User: Which surface of this Vibrionaceae cytochrome c does my 74-residue minibinder cover?

Target: MKNLAVVLLPAILAFPAQANEVQQRQDAFSAIEKTVKQVTNALEQSEPDWKTVLASSQQLKSHSQSLMTLFPDGSEEGSKAKSSVWSKPEKFNALMAKMDQGFEQALVESQSQQLAGVKAGLKQAESTCKACHRSYRSRW

Starting binder: SALAELREAVREAEEWLAANAEEIRRRGPGSDAAYLVAELVSQAEEQLQAEGDPEEVRRYRSAIRRQLRILRAQ

Computed backbone of the complex, before any changes:
Amino acid sequence: MKNLAVVLLPAILAFPAQANEVQQRQDAFSAIEKTVKQVTNALEQSEPDWKTVLASSQQLKSHSQSLMTLFPDGSEEGSKAKSSVWSKPEKFNALMAKMDQGFEQALVESQSQQLAGVKAGLKQAESTCKACHRSYRSRW
Amino acid sequence: SALAELREAVREAEEWLAANAEEIRRRGPGSDAAYLVAELVSQAEEQLQAEGDPEEVRRYRSAIRRQLRILRAQ
């Protein structure tokens, strides 16, 4: 009876859905980073490109909403996301909520071309997304 | 069905929001968990109306269930 090396392969259970969500949240964070740069550039023109600001703010809100579904239990494995996303979810939820609220503000303010309001929304979203950035630094 | 399961998760989330409406209102700014539940419910209702892609429907169900689990543990 020296063959009981088996056995304990519990990690096998988490495979397909976990890999899919890992890629999807990586893609969403990459899209957010790119789109924030686009909005920032559009706002820095001598006359802001409000059509681009509005469309890009809609994309930011959409990506933020998608991210709310991309951290299910059991998707931690095979990911470089910090385990605190799952072991301390209330802190992660606070960051997600503040990010989403910041993009919502940018969207609403862009509809009335309120430059300062758009910038404030983006600043809030970026400052509260810092922990999310460090979770996937090499993939943002 | 995936749509029926999402409909049930939405029902449970709406019941939680209603049962806790006084606490949510009393705090003024919504709690971060109540905010996420309300947002997820809003998006899930769009999925139900559109009879959305089964993968999306399952993701919203799982997300709502996860948030309710976090809230009930507090």

Model: It covers a mostly helical patch, including the target's Met68, Thr69, Asn93 and Ala97, and a loop carrying Asp73. The binder's second and third helices make the contacts. All structures and outcomes here are computed, by comparing predicted interfaces, rather than measured.

User: On the binder's third helix, Arg66 and Arg69 form salt bridges with target Asp73, and Arg66 also touches the target's Pro72 and Phe71 backbone. Does aspartate in place of Arg66, with alanine in place of Arg69, cost any binding?

Model: Yes, predicted binding falls sharply, and the mutant has no reliable placement. Losing both positive charges and bringing an acid toward Asp73 probably explains it.

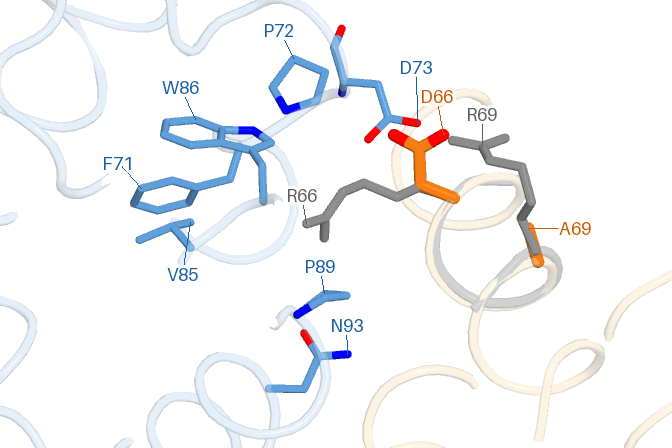
Aspartate in place of Arg66 and alanine in place of Arg69, overlaid on the earlier pose near target Asp73, with old side chains gray, new ones orange and target residues blue. In every panel, a dashed line is a polar contact in that particular model; the text goes by what most predictions agree on, which may be fewer bonds.

User: Binder Leu36, on the second helix, rests against target Met68, Asn93 and Ala97, while binder Gln67 hydrogen-bonds to that asparagine. What would you anticipate from alanine in place of Leu36 and arginine in place of Gln67?

Model: A large predicted decline, with no dependable pose. Alanine may leave a hollow and arginine may fit poorly, but their effects cannot be separated.

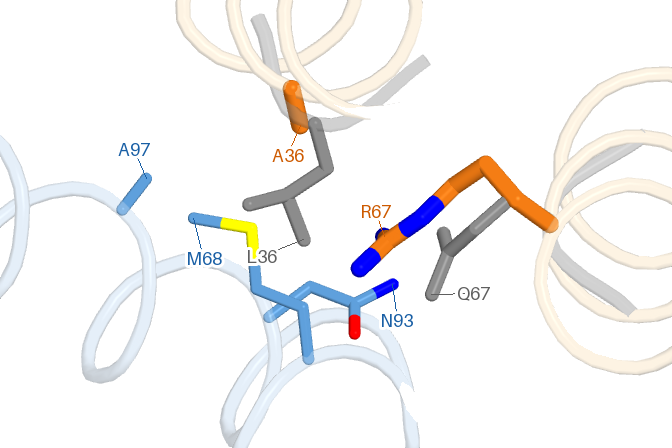
Alanine in place of Leu36 and arginine in place of Gln67, overlaid on the earlier pose near target Met68 and Asn93.

User: Binder Asp32 touches target Ala94 and Ala97, and binder Arg59 hydrogen-bonds to target Thr69. Would glutamate in place of each mature affinity?

Model: No, modelled affinity erodes badly and the docking becomes uncertain. Charge reversal at 59 could be responsible, as could the longer acid at 32.

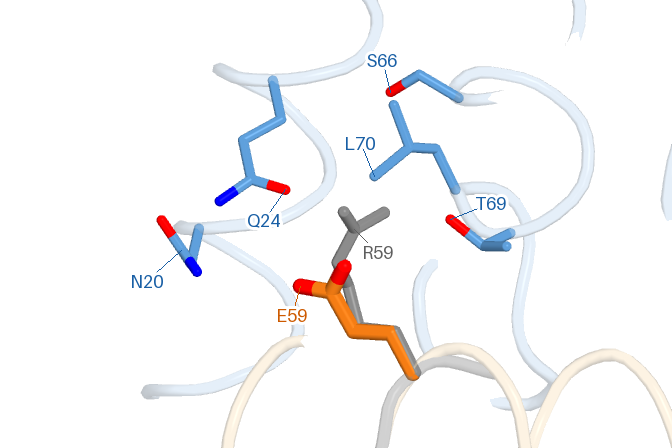
Glutamate in place of Arg59, overlaid on the earlier pose near target Gln24 and Thr69.

User: At those same contacts, does serine in place of Asp32, with isoleucine in place of Arg59, enhance affinity?

Model: No, expected affinity is greatly diminished, with no trustworthy pose. Isoleucine cannot make arginine's hydrogen bond, though serine may contribute too.

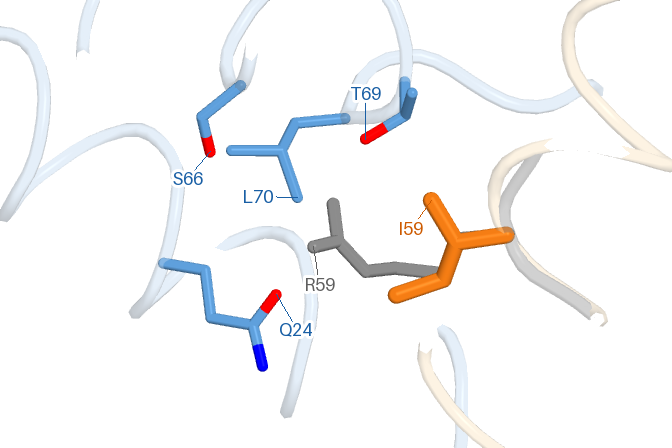
Isoleucine in place of Arg59, overlaid on the earlier pose near target Thr69.

User: Binder Tyr60 lies against target Thr69, and binder Ile70 against target Pro89. Is there a cost to tryptophan in place of Tyr60 and methionine in place of Ile70?

Model: Yes, a heavy predicted loss, and no clear binding arrangement emerges. Both replacements are hydrophobic, so shape may matter at one or both sites.

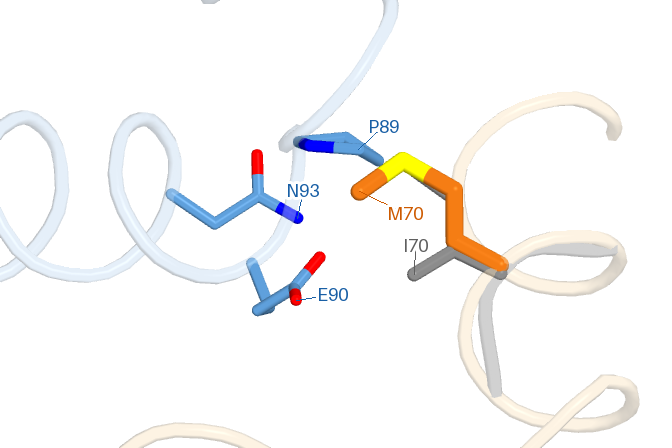
Methionine in place of Ile70, overlaid on the earlier pose near target Pro89.

User: Binder Glu39, on the second helix, pairs with the target's Lys61, touches its Met68 and sits near its Asp100. What would you expect from lysine in place of Glu39?

Model: A predicted improvement, making this the best design so far. Lysine keeps the Met68 contact but now faces the like charge of Lys61. Relief of repulsion from Asp100 plausibly outweighs the lost salt bridge.

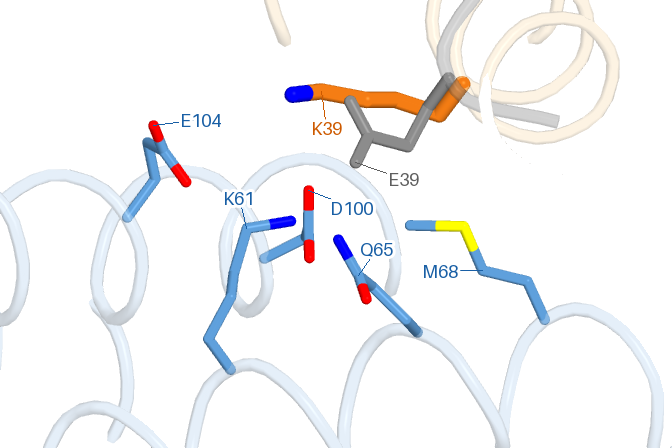
Lysine in place of Glu39, near target Lys61, Met68, Asp100 and Glu104.

User: Binder Ala33 has no consistent contact, while Gln67 hydrogen-bonds to target Asn93. Would tyrosine in place of Ala33 and isoleucine in place of Gln67 mature this design's affinity?

Model: No, computed affinity erodes severely. Tyrosine hydrogen-bonds to the target's Asn93 and Glu90 backbone, but isoleucine finds no lasting partner, and binder Leu40 loses its contact with target Met68. The new bonds apparently cannot repay the losses.

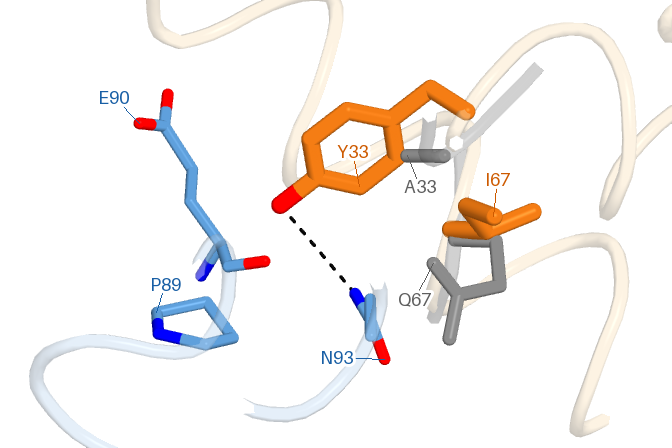
Tyrosine in place of Ala33 and isoleucine in place of Gln67, near target Glu90 and Asn93.

User: On the second helix, Asp32 now only grazes target Ala97, and Gln43 leans on target Gln65. Does alanine in place of Asp32, with histidine in place of Gln43, enhance affinity?

Model: Yes, predicted affinity is enhanced, and both mutations carry forward. Alanine nestles against target Asn93 and Ala94, while histidine and binder Tyr60 gain hydrogen bonds to Gln65. Either mutation could be improving the fit.

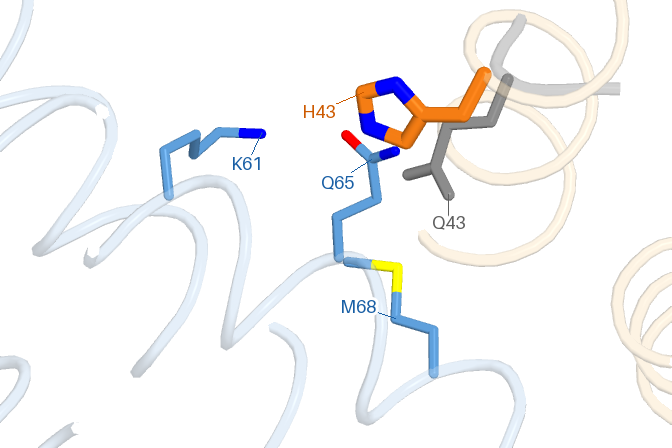
Histidine in place of Gln43, near target Gln65.

User: Binder Lys39, still by target Lys61 and Met68, now forms a salt bridge with target Glu104. Does tyrosine in place of Lys39 cost anything?

Model: Yes, much of the modelled binding is lost, and the placement is unreliable. A neutral ring cannot keep that salt bridge, which is a likely cause.

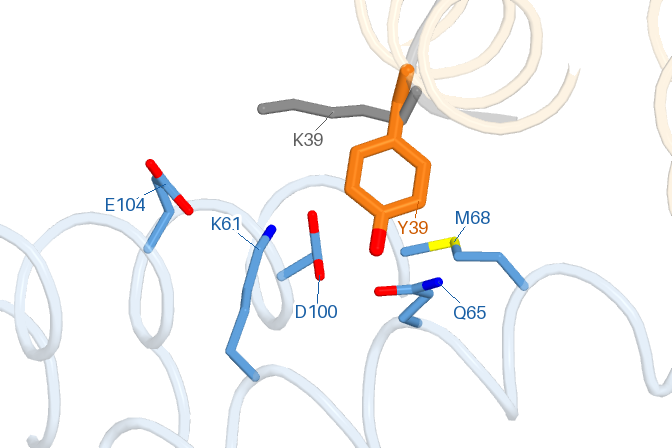
Tyrosine in place of Lys39, near target Asp100 and Glu104.

User: Binder Ala32 touches target Asn93 and Ala94, while Arg66 engages the target's Asp73 and Val85 backbone. What do you anticipate from isoleucine in place of Ala32 and glutamate in place of Arg66?

Model: A steep predicted decline. Isoleucine contacts target Ala94 and Ala97, but glutamate puts negative charge beside Asp73, and binder Arg69 loses its salt bridge there too. Repulsion seems the likelier cause, although it is not isolated.

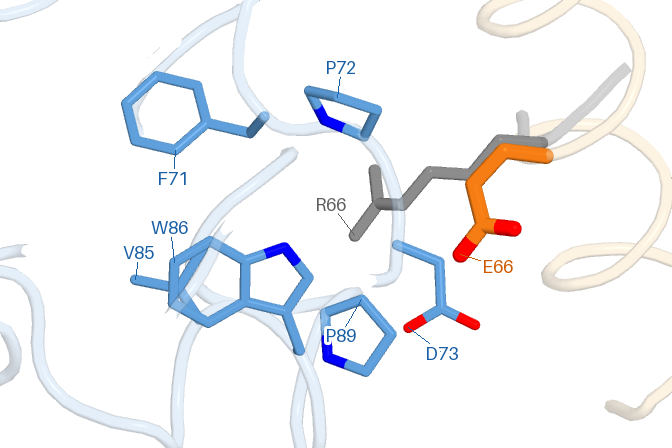
Glutamate in place of Arg66, near target Asp73 and Val85.

User: Binder Arg59 now touches target Glu21 and hydrogen-bonds to target Gln24. Would alanine in place of Arg59, with glutamate in place of Ala32, be affinity-maturing?

Model: No, expected affinity erodes. Glutamate gains a salt bridge with target Lys98, but alanine scarcely reaches target Thr69. Losing arginine's contacts may outweigh the new pairing, or position 32 may prefer something small.

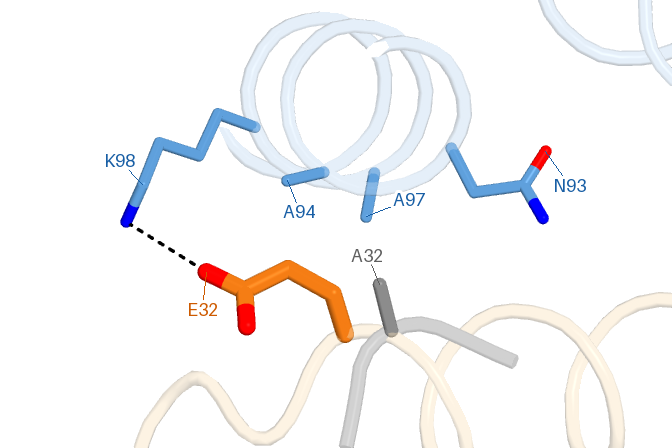
Glutamate in place of Ala32, near target Ala94 and Lys98.

User: Binder Arg65, on the third helix, has no stable target contact. Does alanine in place of Arg65 enhance affinity over the best design so far?

Model: No, predicted affinity is comparable, so arginine stays. Alanine makes no regular contact either, suggesting this position contributes little.

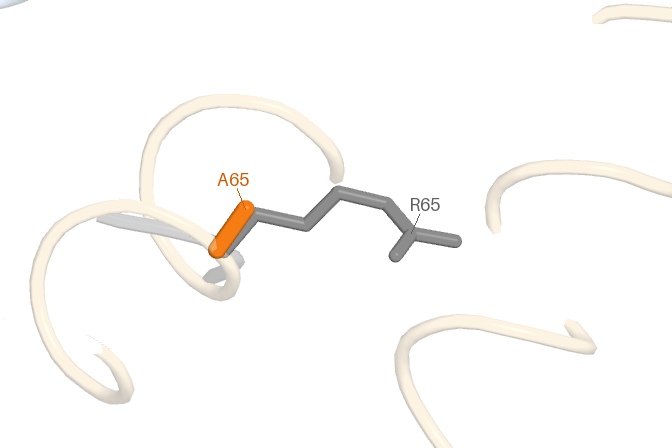
Alanine in place of Arg65, with no target residue near enough to draw.

User: Neither Trp16, on the binder's first helix, nor Glu46, on its second, consistently touches the target. Do tyrosine in place of Trp16 and leucine in place of Glu46 cost any binding?

Model: No, the mutant gains predicted binding and becomes the best design so far. Neither new residue holds a target contact, and binder His43 loses its hydrogen bond to target Gln65, so the contacts do not explain the gain.

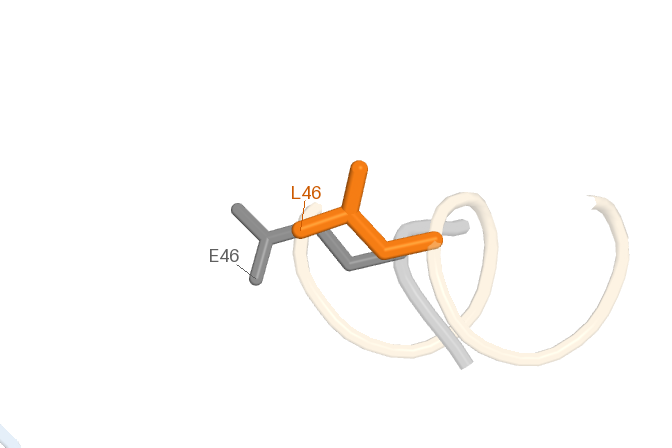
Leucine in place of Glu46, with no target residue near enough to draw.

User: Here binder Lys39 still touches target Met68 and pairs with target Glu104. What would you expect from tyrosine in place of Lys39 in this design?

Model: A large computed decline. Tyrosine hydrogen-bonds to target Lys61 and Asp100 and still touches Met68, but the Glu104 bridge is gone, and binder Tyr35 loses its hold on Asp100. The added contacts seem to displace more valuable ones.

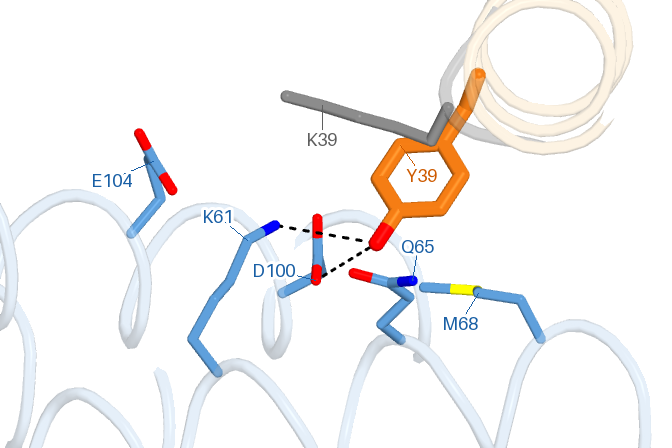
Tyrosine in place of Lys39, near target Lys61, Asp100 and Glu104.

User: Binder Ala63, on the third helix, sits against target Thr69. Would valine in place of Ala63 mature affinity?

Model: No, modelled affinity erodes. Valine still touches Thr69, but nearby contacts shift: target Gln65, for instance, hydrogen-bonds to binder His43 instead of Tyr60. The extra bulk may disturb a close fit.

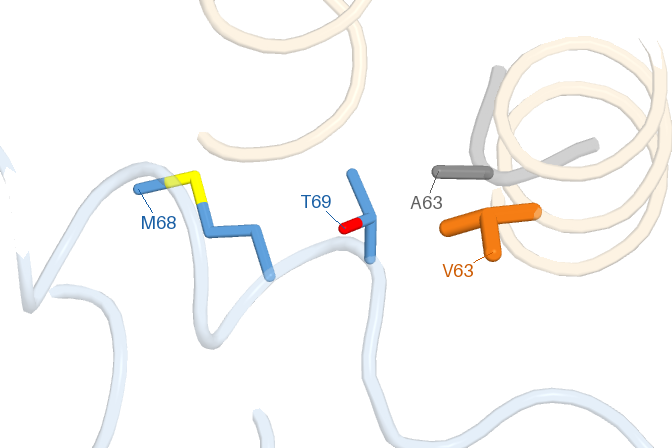
Valine in place of Ala63, near target Met68 and Thr69.

User: Binder Leu36 touches target Met68 and Asn93, and Lys39 bridges to target Glu104. Does the mutant with phenylalanine in place of Leu36 and serine in place of Lys39 show enhanced affinity?

Model: No, predicted affinity is much diminished. Phenylalanine additionally reaches target Met96 and Ala97, and serine hydrogen-bonds to target Gln65, which binder Tyr60 no longer does. The missing positive charge may be responsible, as with tyrosine at 39, though phenylalanine could also crowd the interface.

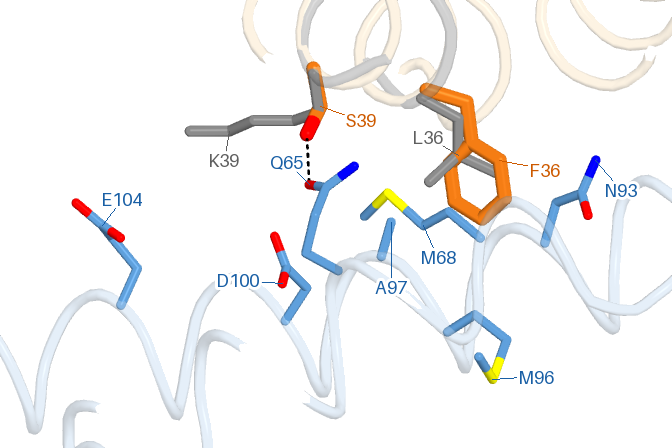
Phenylalanine in place of Leu36 and serine in place of Lys39, near target Gln65, Met68 and Met96.

User: Binder Ala33, on the second helix, just brushes target Asn93. Does tyrosine in place of Ala33, alone, cost anything?

Model: Yes, binding is predicted to weaken. The ring meets target Pro89, Glu90 and Asn93 and hydrogen-bonds to the Glu90 backbone, so the contacts leave the loss unexplained. The larger drop when binder Gln67 also changes hints that glutamine matters, though the parent designs differ.

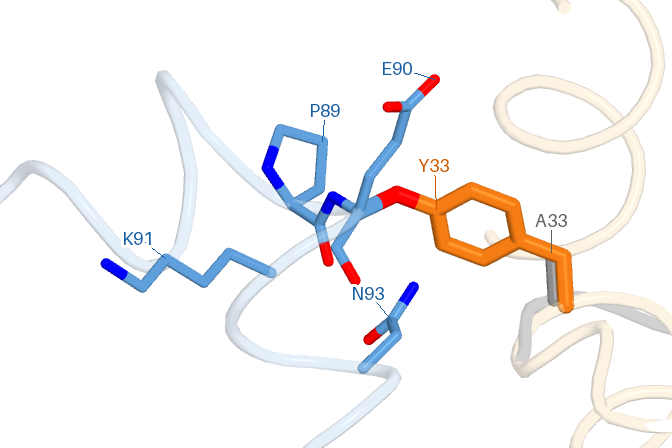
Tyrosine in place of Ala33, near target Pro89, Glu90 and Asn93.

User: Binder Leu40 rests on target Met68, and binder Glu55 hydrogen-bonds to target Asn20. What do you anticipate from histidine in place of Leu40 and leucine in place of Glu55?

Model: A major predicted decline, with no convincing pose. A hydrophobic contact turns polar and a hydrogen-bonding side chain turns hydrophobic, and either mismatch could be the cause.

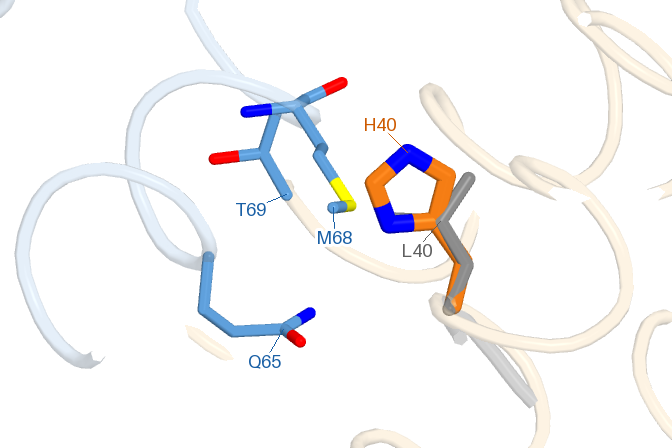
Histidine in place of Leu40, overlaid on the earlier pose near target Met68.

User: Binder Ser62 lightly touches target Pro72, and the binder's terminal Gln74 grazes target Glu90. Would valine in place of Ser62 and arginine in place of Gln74 mature affinity?

Model: No, computed affinity stays about flat, and neither is kept. Both contacts remain marginal. Binder Arg58 gains a salt bridge with target Glu21, while binder Glu55 nears that acid and loses its bond to target Asn20, changes that may cancel.

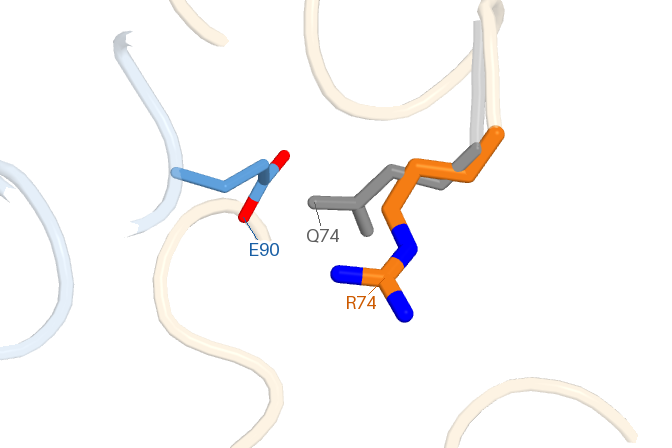
Arginine in place of Gln74, near target Glu90.

User: Which design is best overall?

Model: The one with tyrosine in place of Trp16, alanine in place of Asp32, lysine in place of Glu39, histidine in place of Gln43 and leucine in place of Glu46. Its predicted binding is far better than the starting design's, and its interface is modelled with confidence.

Sequence: SALAELREAVREAEEYLAANAEEIRRRGPGSAAAYLVAKLVSHAELQLQAEGDPEEVRRYRSAIRRQLRILRAQ

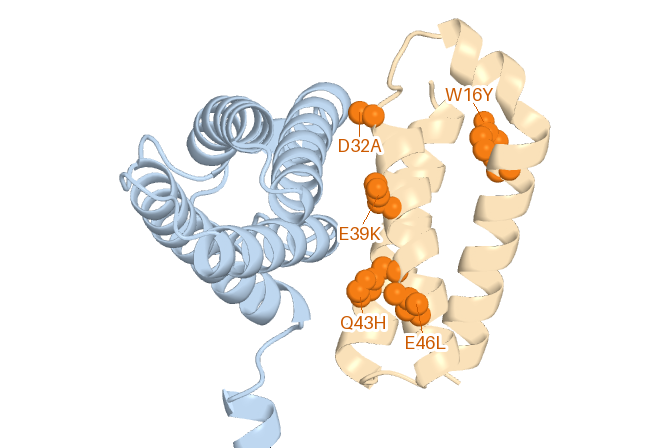
The whole final complex, with the target pale blue, the binder pale orange and side chains that differ from the start as orange spheres.

User: What does this target want from a binder?

Model: The predictions favor positive charge facing its acids. The clearest case is binder Lys39, near target Asp100 and Glu104, which outperforms both glutamate and tyrosine. Paired mutations also support binder Arg66 and Arg69 beside target Asp73, and Arg59 near target Glu21.

They favor aliphatic packing from binder Leu36 and Leu40 on target Met68, and from Ile70 on target Pro89. Hydrogen bonds surround it, from binder Tyr35, Glu55, Tyr60 and Gln67 to target Asp100, Asn20, Gln65 and Asn93 respectively, with binder His43 also resting on Gln65. None of these residues is changed alone, so their individual worth is uncertain.

Finally, they favor keeping alanine at binder positions 33 and 63, and probably 32. They argue against bulk there, acids facing target Asp73 or Asp100, and giving up the charge at 39 for extra contacts.